# Mutating a minibinder against RimI

The target is ribosomal protein S18 acetylase RimI from Flavobacteriales.

Target sequence: MSKIEIRKATVSDLESLQIIGKQTFTETFTAVNTPENLSNYIAQSFNAKQITKELTNPESSFYLAILDAKIIGYLKINFGKAQTELMHENAMEIHRIYVLQEYHGKKVGQLFVDHVLEIAQQNQVEYIWLGVWEENYRALGFYTKNGFVAFDKHVFTLGDDIQTDLLLKLQIKK

Starting binder sequence: EMTDEEYRAGLRILRQIGYAMARTYRRLVREGLLDAEGKARLKRIFAETLMSYAAKNYPEINPADFASALNFDDDDDFQ

The two are predicted to dock like this:
């Protein structure tokens, strides 16, 4: 019986977070023959000091997805001043969701969002929010299905190229 | 040391570059200009270029915060 479990990470999970963070990140880039200076930058970005700072911040939390004792993904959420945009202080941000490519299509993301909803209700937050690129059609479809609606945007222009980050939210308190 | 405002501003720049790369890649694919080897090679070149730029100009910004902008295939369920 294969059952995916979601649990909160603690400082004792530091090494595991370094490993899953680097692995999911590397898969995203399909890195082959990566130059040494780039490899060093990636390794330093998941160093113990950085992750410990995030793990010990009371306004951030990491969660792990586990299948058969294997960590297969992670979630980071932010509250208060740890949120990456100016939001209601009692809102909750979905900051990072990463799942190993081998485990895509197994609804791990849905399990993370279900868990996020549980946390949001338990903490009586105003709303859950996230940013998503307007052309990330898979993510937009997924969050729309889960009741998220667009409520703001950031428009960025590079020459004639216009890019929009949509801000989506799911209202909790009415 | 980087302020929260400086971090957000740099992050938006890095995301913009990533989105432009992803949009360009998708256009080349849509126009039939890349075979399988060309697709893999261009994704690698774009990823290396963005990360090298970030490492040089924004070394304090965590690449986990902008790597998802390289959404080349629209095939991950949620990053």
């Amino acid at each position: 019986m294969s059952k995916i479990e979601i649990r909160k990470a603690t400082v004792s999970d530091l090494e595991s977070l370094q490993i899953i963070g680097k692995q999911t990140f590397t898969e995203t880039f399909t890195a082959v023959n990566t130059p040494e200076n780039l490899s060093n930058y990636i390794a330093q970005s998941f160093n113990a000091k950085q992750i410990t700072k995030e793990l010990t911040n009371p306004e951030s939390s990491f969660y792990l997805a586990i299948l058969d004792a294997k960590i297969i993904g992670y979630l980071k959420i932010n509250f208060g001043k740890a949120q990456t945009e100016l939001m209601h202080e009692n809102a909750m941000e979905i900051h990072r969701i990463y799942v190993l490519q081998e485990y895509h299509g197994k609804k791990v993301g849905q399990l993370f969002v279900d868990h996020v909803l549980e946390i949001a209700q338990q903490n009586q937050v105003e709303y859950i929010w996230l940013g998503v690129w307007e052309e990330n059609y898979r993510a937009l479809g997924f969050y729309t299905k889960n009741g998220f609606v667009a409520f703001d945007k950031h428009v960025f222009t590079l020459g004639d190229d216009i890019q929009t980050d949509l801000l989506l939210k799911l209202q909790i308190k009415k | 040391e980087m302020t929260d405002e400086e971090y957000r501003a740099g992050l938006r720049i890095l995301r913009q570059i990533g989105y432009a790369m992803a949009r360009t890649y998708r256009r080349l694919v849509r126009e039939g200009l890349l075979d399988a080897e060309g697709k893999a090679r261009l994704k690698r070149i774009f990823a290396e270029t963005l990360m090298s730029y970030a490492a040089k100009n924004y070394p304090e910004i965590n690449p986990a915060d902008f790597a998802s902008a390289l959404n080349f295939d629209d095939d991950d369920d949620f990053q």

All structures and binding effects here are computed predictions, not measurements.

## Round 1

Do the binder mutations Arg26→Leu and Asp76→Glu weaken or strengthen the predicted association? They weaken it. Leu26 still touches target Trp133 but cannot replace arginine's hydrogen bond to the target's Glu135 backbone, a plausible cause. Either acid at binder position 76 only grazes target Arg138.

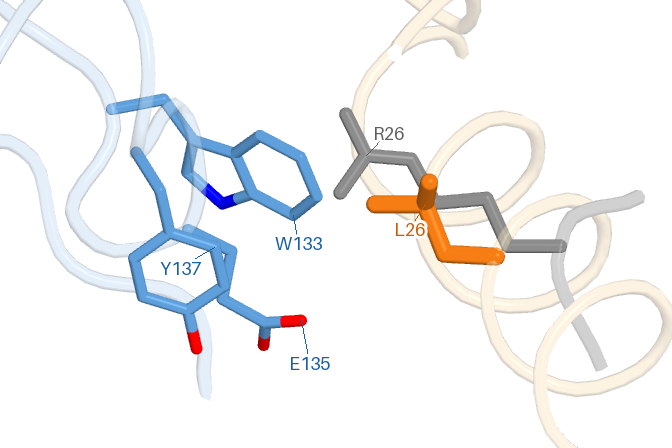
Arg26→Leu, with the old side chain gray, the new one orange, and target Trp133, Glu135 and Tyr137 blue. Each close-up shows one of several predicted models, with close polar atoms joined by dashes; a bond that most other predictions lack is treated as absent in the text.

## Round 2

Is Arg23→Lys with Ala47→Val predicted to help, hurt or be neutral? It helps, and this variant becomes the parent sequence. Lys23 keeps salt bridges to target Glu135 and Asp161, though arginine's bonds to target Glu134, Ile162 and Gln163 disappear. Val47 offers target Phe29 more nonpolar surface than alanine, which may contribute, but neither mutation is tested alone.

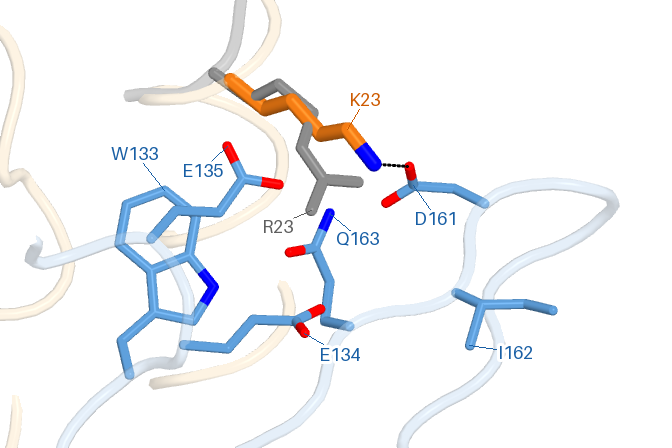
Arg23→Lys beside target Glu134, Glu135, Asp161 and Gln163.

## Round 3

Is the variant with Ala64→Gly and Asn71→Asp a stronger or weaker binder than the parent sequence? A far weaker one, by prediction. Gly64 retains a backbone hydrogen bond to target Tyr98 but has no side chain to rest against target Phe46 and Arg96, and it may loosen the binder's third helix. Asp71 still meets target Trp133.

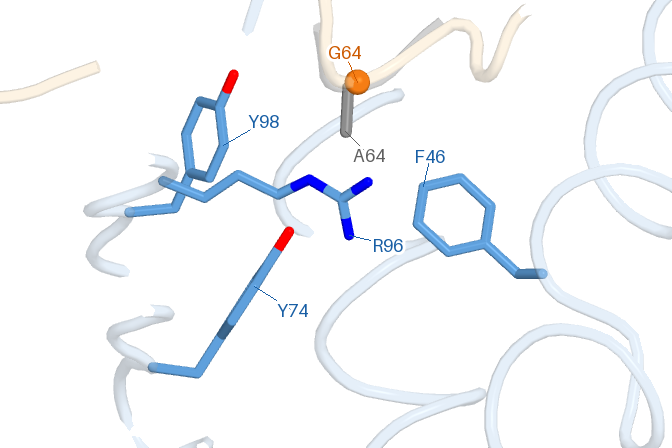
Ala64→Gly near target Phe46, Arg96 and Tyr98.

## Round 4

Is Ala64→Val with Asp76→Glu positive, negative or null for predicted affinity? Strongly negative, most likely. In the parent sequence, Ala64 touches target Phe46 and Arg96, and Asp76 now forms a salt bridge with target Arg138. The variant cannot be placed reliably on the target, so its contacts offer no explanation.

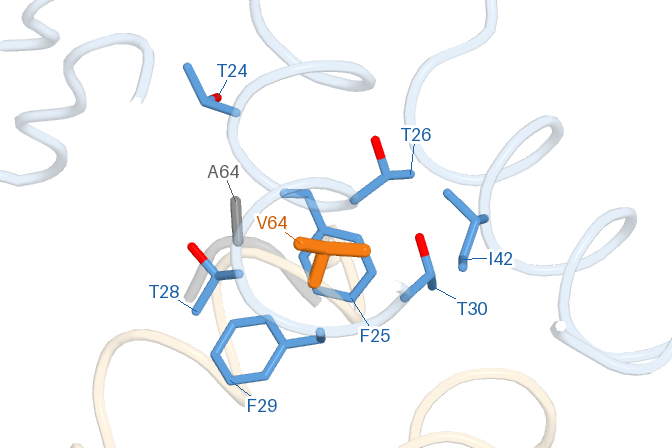
Ala64→Val, overlaid on the earlier design's pose, near target Phe25, Phe29 and Ile42.

## Round 5

With Asn62→Leu and Ala64→Val, would binding suffer? No, it is predicted to improve, and both mutations join the parent sequence. Binder loop position 62 trades a hydrogen bond to the target's Ser45 backbone for contact with target Gln50. Val64 nestles against target Ser45, Phe46 and Arg96, and its backbone hydrogen bond moves from target Tyr98 to Ser45. Given round 4, valine's value apparently depends on the accompanying mutation.

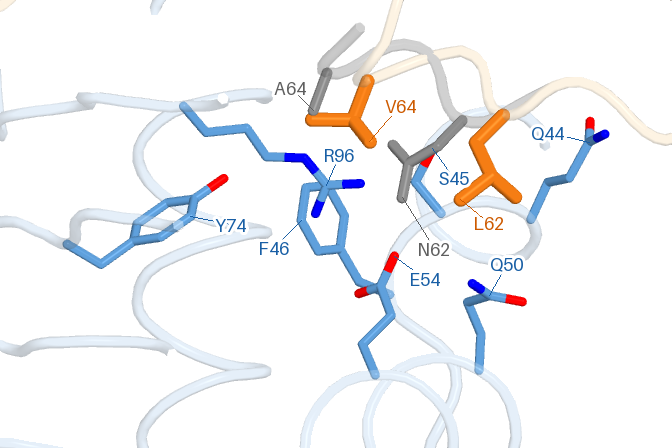
Asn62→Leu and Ala64→Val among target Ser45, Phe46, Gln50 and Arg96.

## Round 6

Do Asp77→Thr and Phe78→Tyr weaken or strengthen the modelled association? They do neither, so the parent sequence stays. In the binder's tail, Thr77 gives up backbone hydrogen bonds to target Val99 and His104. Tyr78 keeps a ring against target Ile97, Gly109 and Phe142, and its backbone bonds to target Tyr143, perhaps compensating.

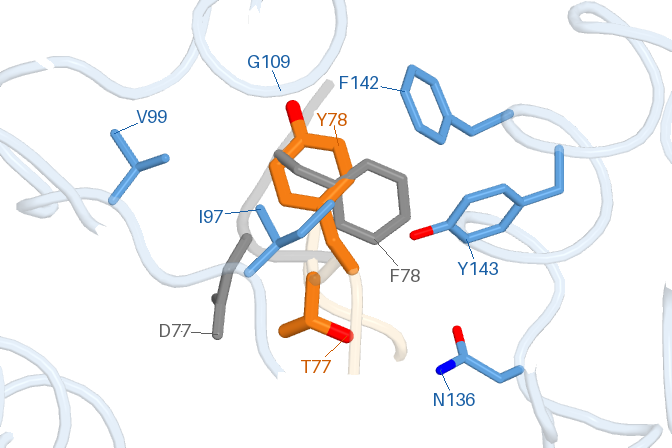
Asp77→Thr and Phe78→Tyr near target Ile97, Phe142 and Tyr143, with the old binder overlaid on the new pose.

## Round 7

Is Met51→Leu with Val64→Ala expected to help, hurt or be neutral? It hurts badly. Leu51 preserves methionine's contact with target Tyr41. Ala64 still reaches target Phe46 but loses valine's packing against target Ser45 and Arg96, suggesting that a methyl group underfills this site, although Leu51 may share the blame.

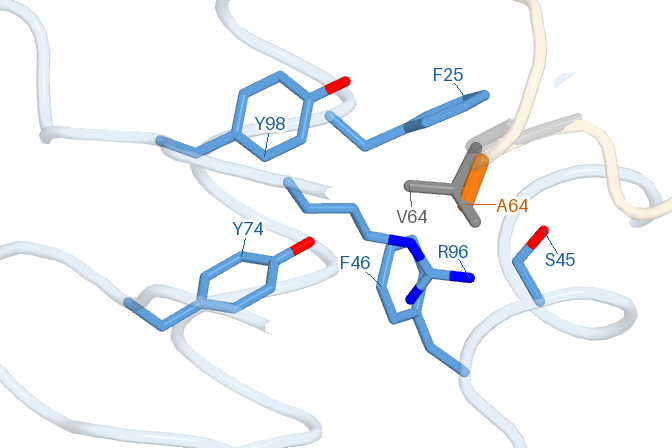
Val64→Ala beside target Ser45, Phe46 and Arg96.

## Round 8

Does Val47→Ala with Asp65→Asn make a stronger binder or a weaker one? A weaker one is predicted. Ala47, in the second helix, keeps target Val32 but loses target Phe29. Asn65 hydrogen-bonds to target His95 and Arg96 but, being neutral, forfeits the salt bridge to the latter. Either loss could matter.

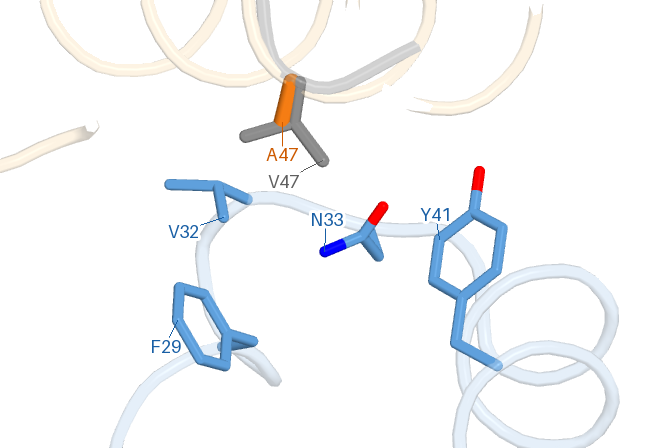
Val47→Ala near target Phe29 and Val32.

## Round 9

Is Arg8→Lys with Asp74→Met positive, negative or null for computed affinity? Most likely very negative. Lys8 keeps a hydrogen bond to the target's backbone at Gln83 but not at Lys81. Met74 abandons aspartate's hydrogen bonds with target Tyr137 and Arg138 and lies against target Trp133 and Asn136 instead. Nonpolar contact seems a poor substitute for that polar anchor.

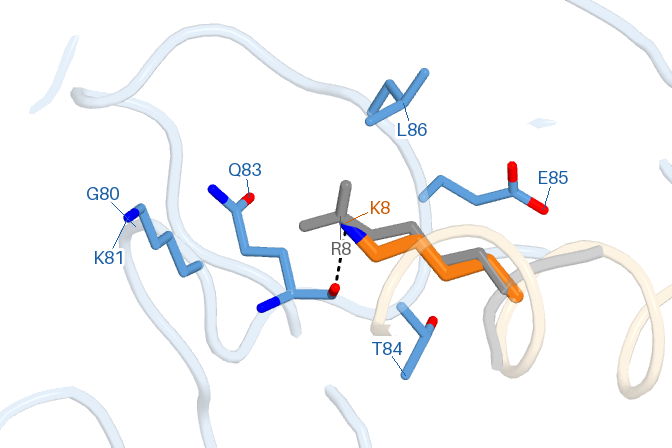
Arg8→Lys beside target Lys81, Gln83, Thr84 and Glu85.

## Round 10

Would binding suffer with Asp65→Glu and Phe78→Met? Yes, it is predicted to. Glu65 keeps its bonds to target His95 and Arg96, but the longer chain brings its charge near target Glu54, inviting repulsion. Met78 touches only target Ile97, whereas phenylalanine's broad ring also reaches target Gly109, Ala139, Phe142 and Tyr143.

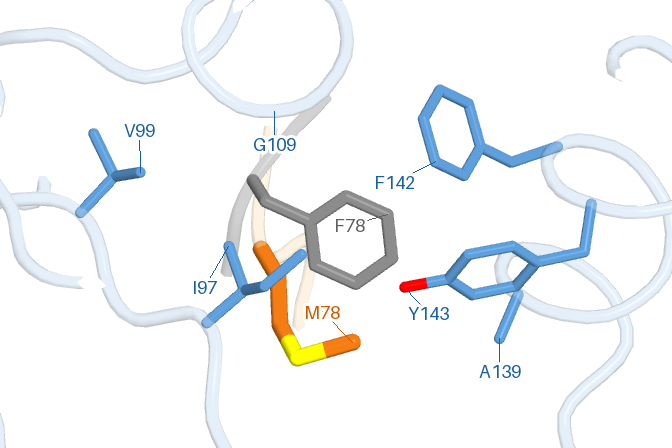
Phe78→Met among target Ile97, Ala139, Phe142 and Tyr143.

## Round 11

Do Arg15→Phe and Leu62→Phe weaken or strengthen the predicted association? They weaken it greatly. Beforehand, binder Arg15 just brushes target Thr84 and Asp165, while binder Leu62 rests on target Gln50. No dependable bound arrangement emerges with the two bulky rings, so the cause remains unclear.

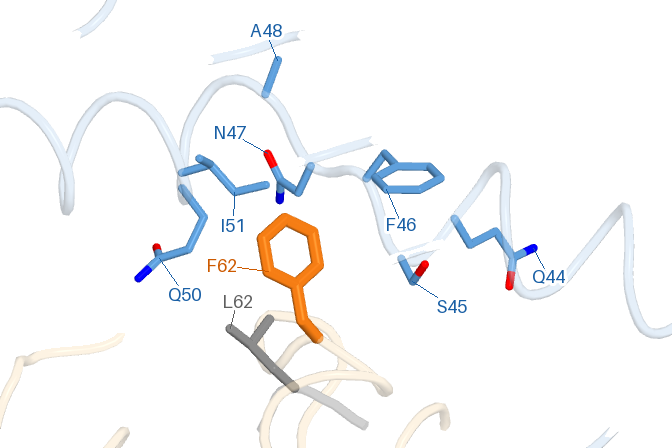
Leu62→Phe near target Gln44, Ser45 and Gln50.

## Round 12

Does Glu48→Gln with Ser52→Gly help, hurt or leave binding alone? The prediction is neutral, and neither mutation is kept. Both sit in the binder's second helix, where residue 48 only skims target Asn33, Asn37 and Tyr41 in either form and residue 52 makes no lasting contact. That probably explains their tolerance.

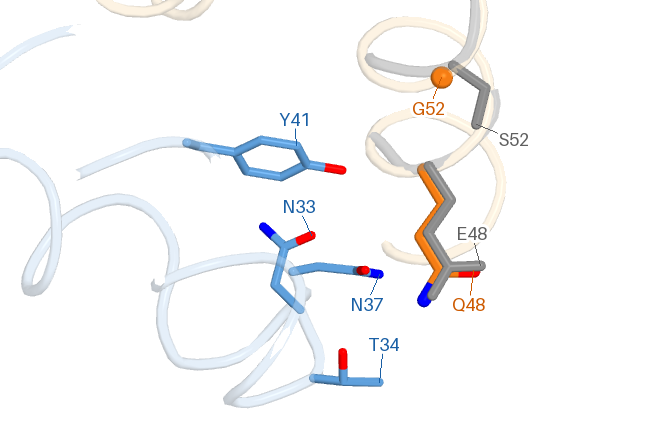
Glu48→Gln and Ser52→Gly with target Asn33, Thr34, Asn37 and Tyr41.

## Round 13

Which better describes the variant with Arg8→Lys and Asp74→Glu, stronger or weaker? Weaker, as modelled. Lys8 stays against target Thr84 and Glu85 but loses arginine's hydrogen bonds to the target's backbone. Glu74 preserves the negative charge yet scarcely reaches target Arg138 and lets go of target Tyr137, suggesting that aspartate's shorter length matters.

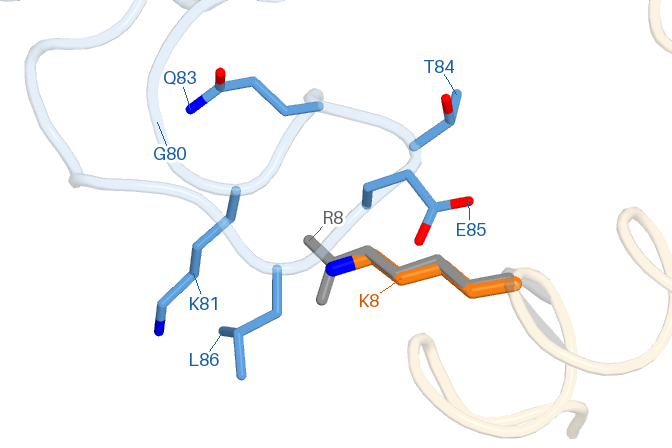
Arg8→Lys with target Lys81, Gln83, Thr84 and Glu85.

## Round 14

Is Val64→Thr with Asp77→Ile positive, negative or null for expected affinity? Negative, most likely. Thr64 resembles valine in shape but is more polar, and it loses contact with target Phe46. Ile77 leans on target Ile97 and His104 without the former backbone hydrogen bonds. Round 6 tolerates losing those bonds, which tentatively points to Thr64.

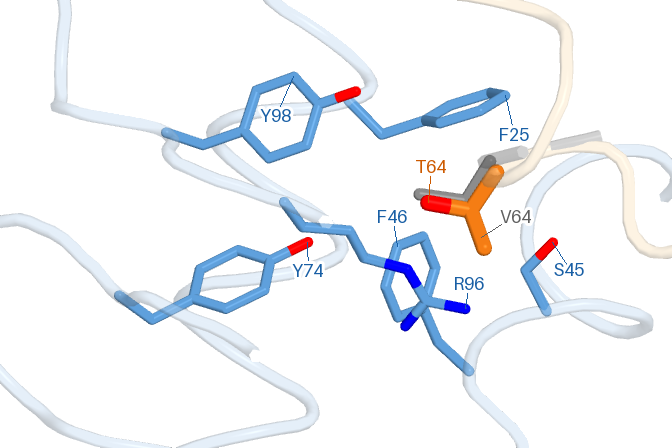
Val64→Thr beside target Ser45, Phe46 and Arg96.

## Round 15

If Gln16→Tyr and Arg26→Leu were made, would binding suffer? Yes, a large drop is predicted. In the binder's first helix, Tyr16 meets target Phe156 as glutamine does, but Leu26 loses both target Trp133 and the hydrogen bond to target Glu135. Leu26 also features in the round 1 setback, making it the likelier cause.

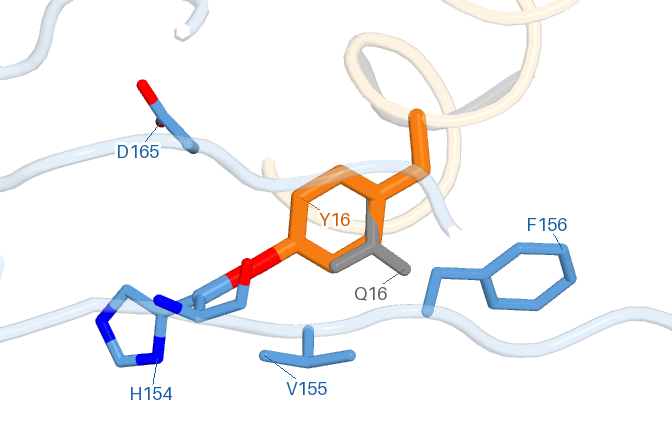
Gln16→Tyr near target His154 and Phe156.

## Round 16

Do Lys23→Ile and Phe78→Ile weaken or strengthen the computed association? They weaken it. Ile23 gains contact with target Phe156 but cannot form salt bridges with target Glu135 and Asp161. Ile78 retains target Ala139, Phe142 and Tyr143 while losing target Ile97 and Gly109. Like methionine, it seems unable to span this pocket.

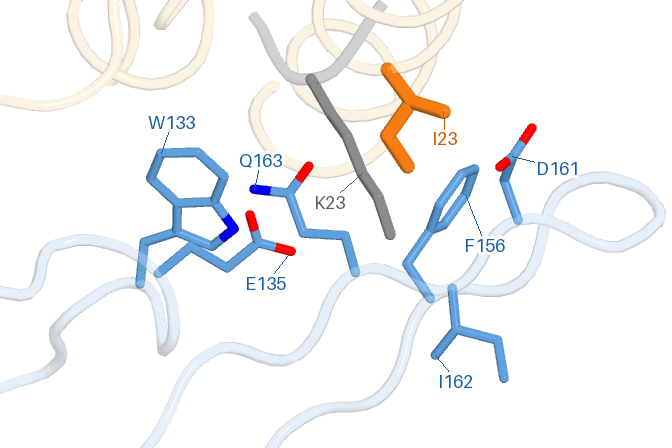
Lys23→Ile among target Glu135, Phe156, Asp161 and Gln163.

## Round 17

Is Arg41→Ala with Met51→Phe predicted to help, hurt or be neutral? It is neutral, so the parent sequence stands. Binder position 41 has no persistent target partner before or after. Phe51 keeps target Tyr41 and adds target Phe25 and Phe29; the contacts do not explain why this extra aromatic packing brings no gain.

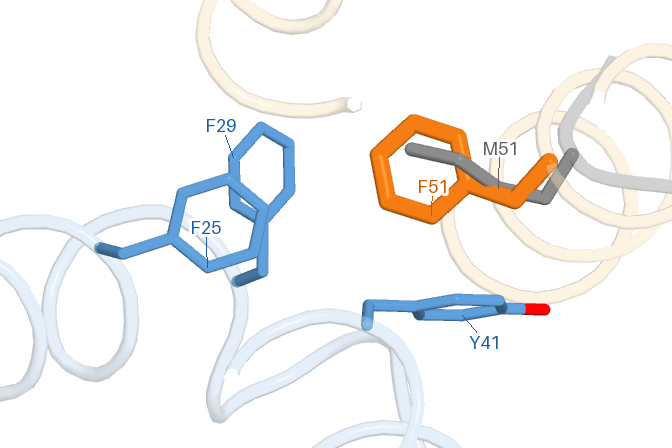
Met51→Phe beside target Phe25, Phe29 and Tyr41.

## Round 18

Does Ala22→Leu with Leu62→Val give a stronger or weaker binder than the parent sequence? A weaker one, by prediction. Leu22 touches target Trp133 as alanine does, and Val62 adds target Gln44 and Ser45 to Gln50. The cost may lie elsewhere: binder Arg12 and Tyr19 lose hydrogen bonds to target His154 and Asp165, respectively.

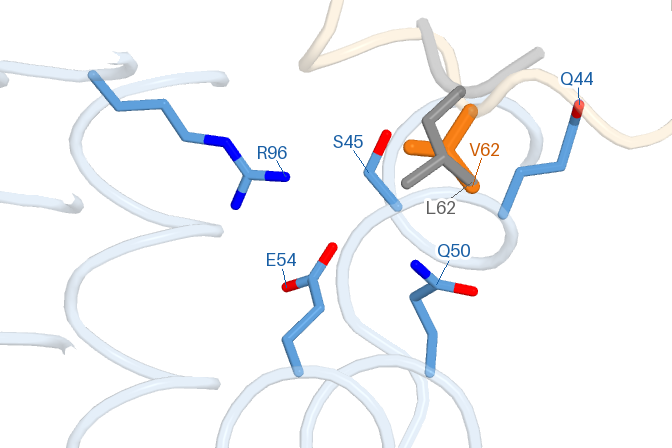
Leu62→Val near target Gln44, Ser45 and Gln50.

## The final design

The best design is that of round 5, carrying Arg23→Lys, Ala47→Val, Asn62→Leu and Ala64→Val. It is predicted to bind far better than the starting design, with a confidently modelled interface.

Final sequence: EMTDEEYRAGLRILRQIGYAMAKTYRRLVREGLLDAEGKARLKRIFVETLMSYAAKNYPEILPVDFASALNFDDDDDFQ

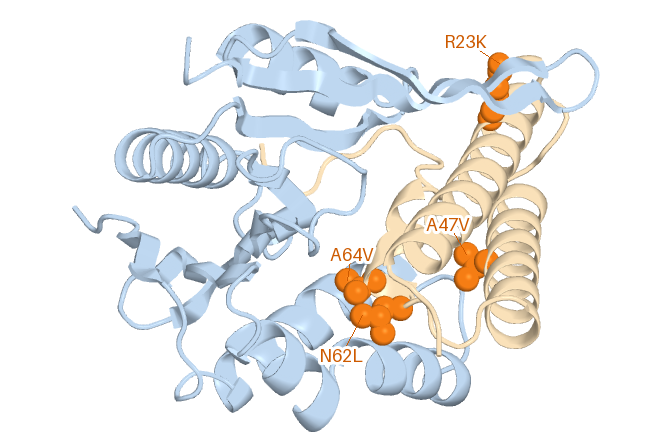
The final complex, with the target pale blue, the binder pale orange and the mutated side chains as orange spheres.

## What this target wants

Because mutations come in pairs, individual preferences are inferences. Along the binder's first helix, the predictions favor Arg8 and Arg26 for hydrogen bonds to the target's backbone, and Lys23 for pairing with target Glu135 and Asp161.

In the binder's middle, they favor modest nonpolar side chains: Val47 against target Phe29 and Val32, and Leu62 together with Val64 around target Ser45, Phe46 and Gln50. Short acids suit binder position 65, beside target Arg96, and position 74, beside target Tyr137 and Arg138. Binder position 78 does best with an aromatic ring spanning target Ile97 and Phe142.

Binder positions 41, 48, 52 and, less consistently, 51 appear tolerant. The predictions argue against leucine at 26, lysine at 8, removing the charge at 23 or 65, lengthening the acids at 65, 74 or 76, a smaller or polar residue at 64, losing the ring at 78, and phenylalanines at both 15 and 62.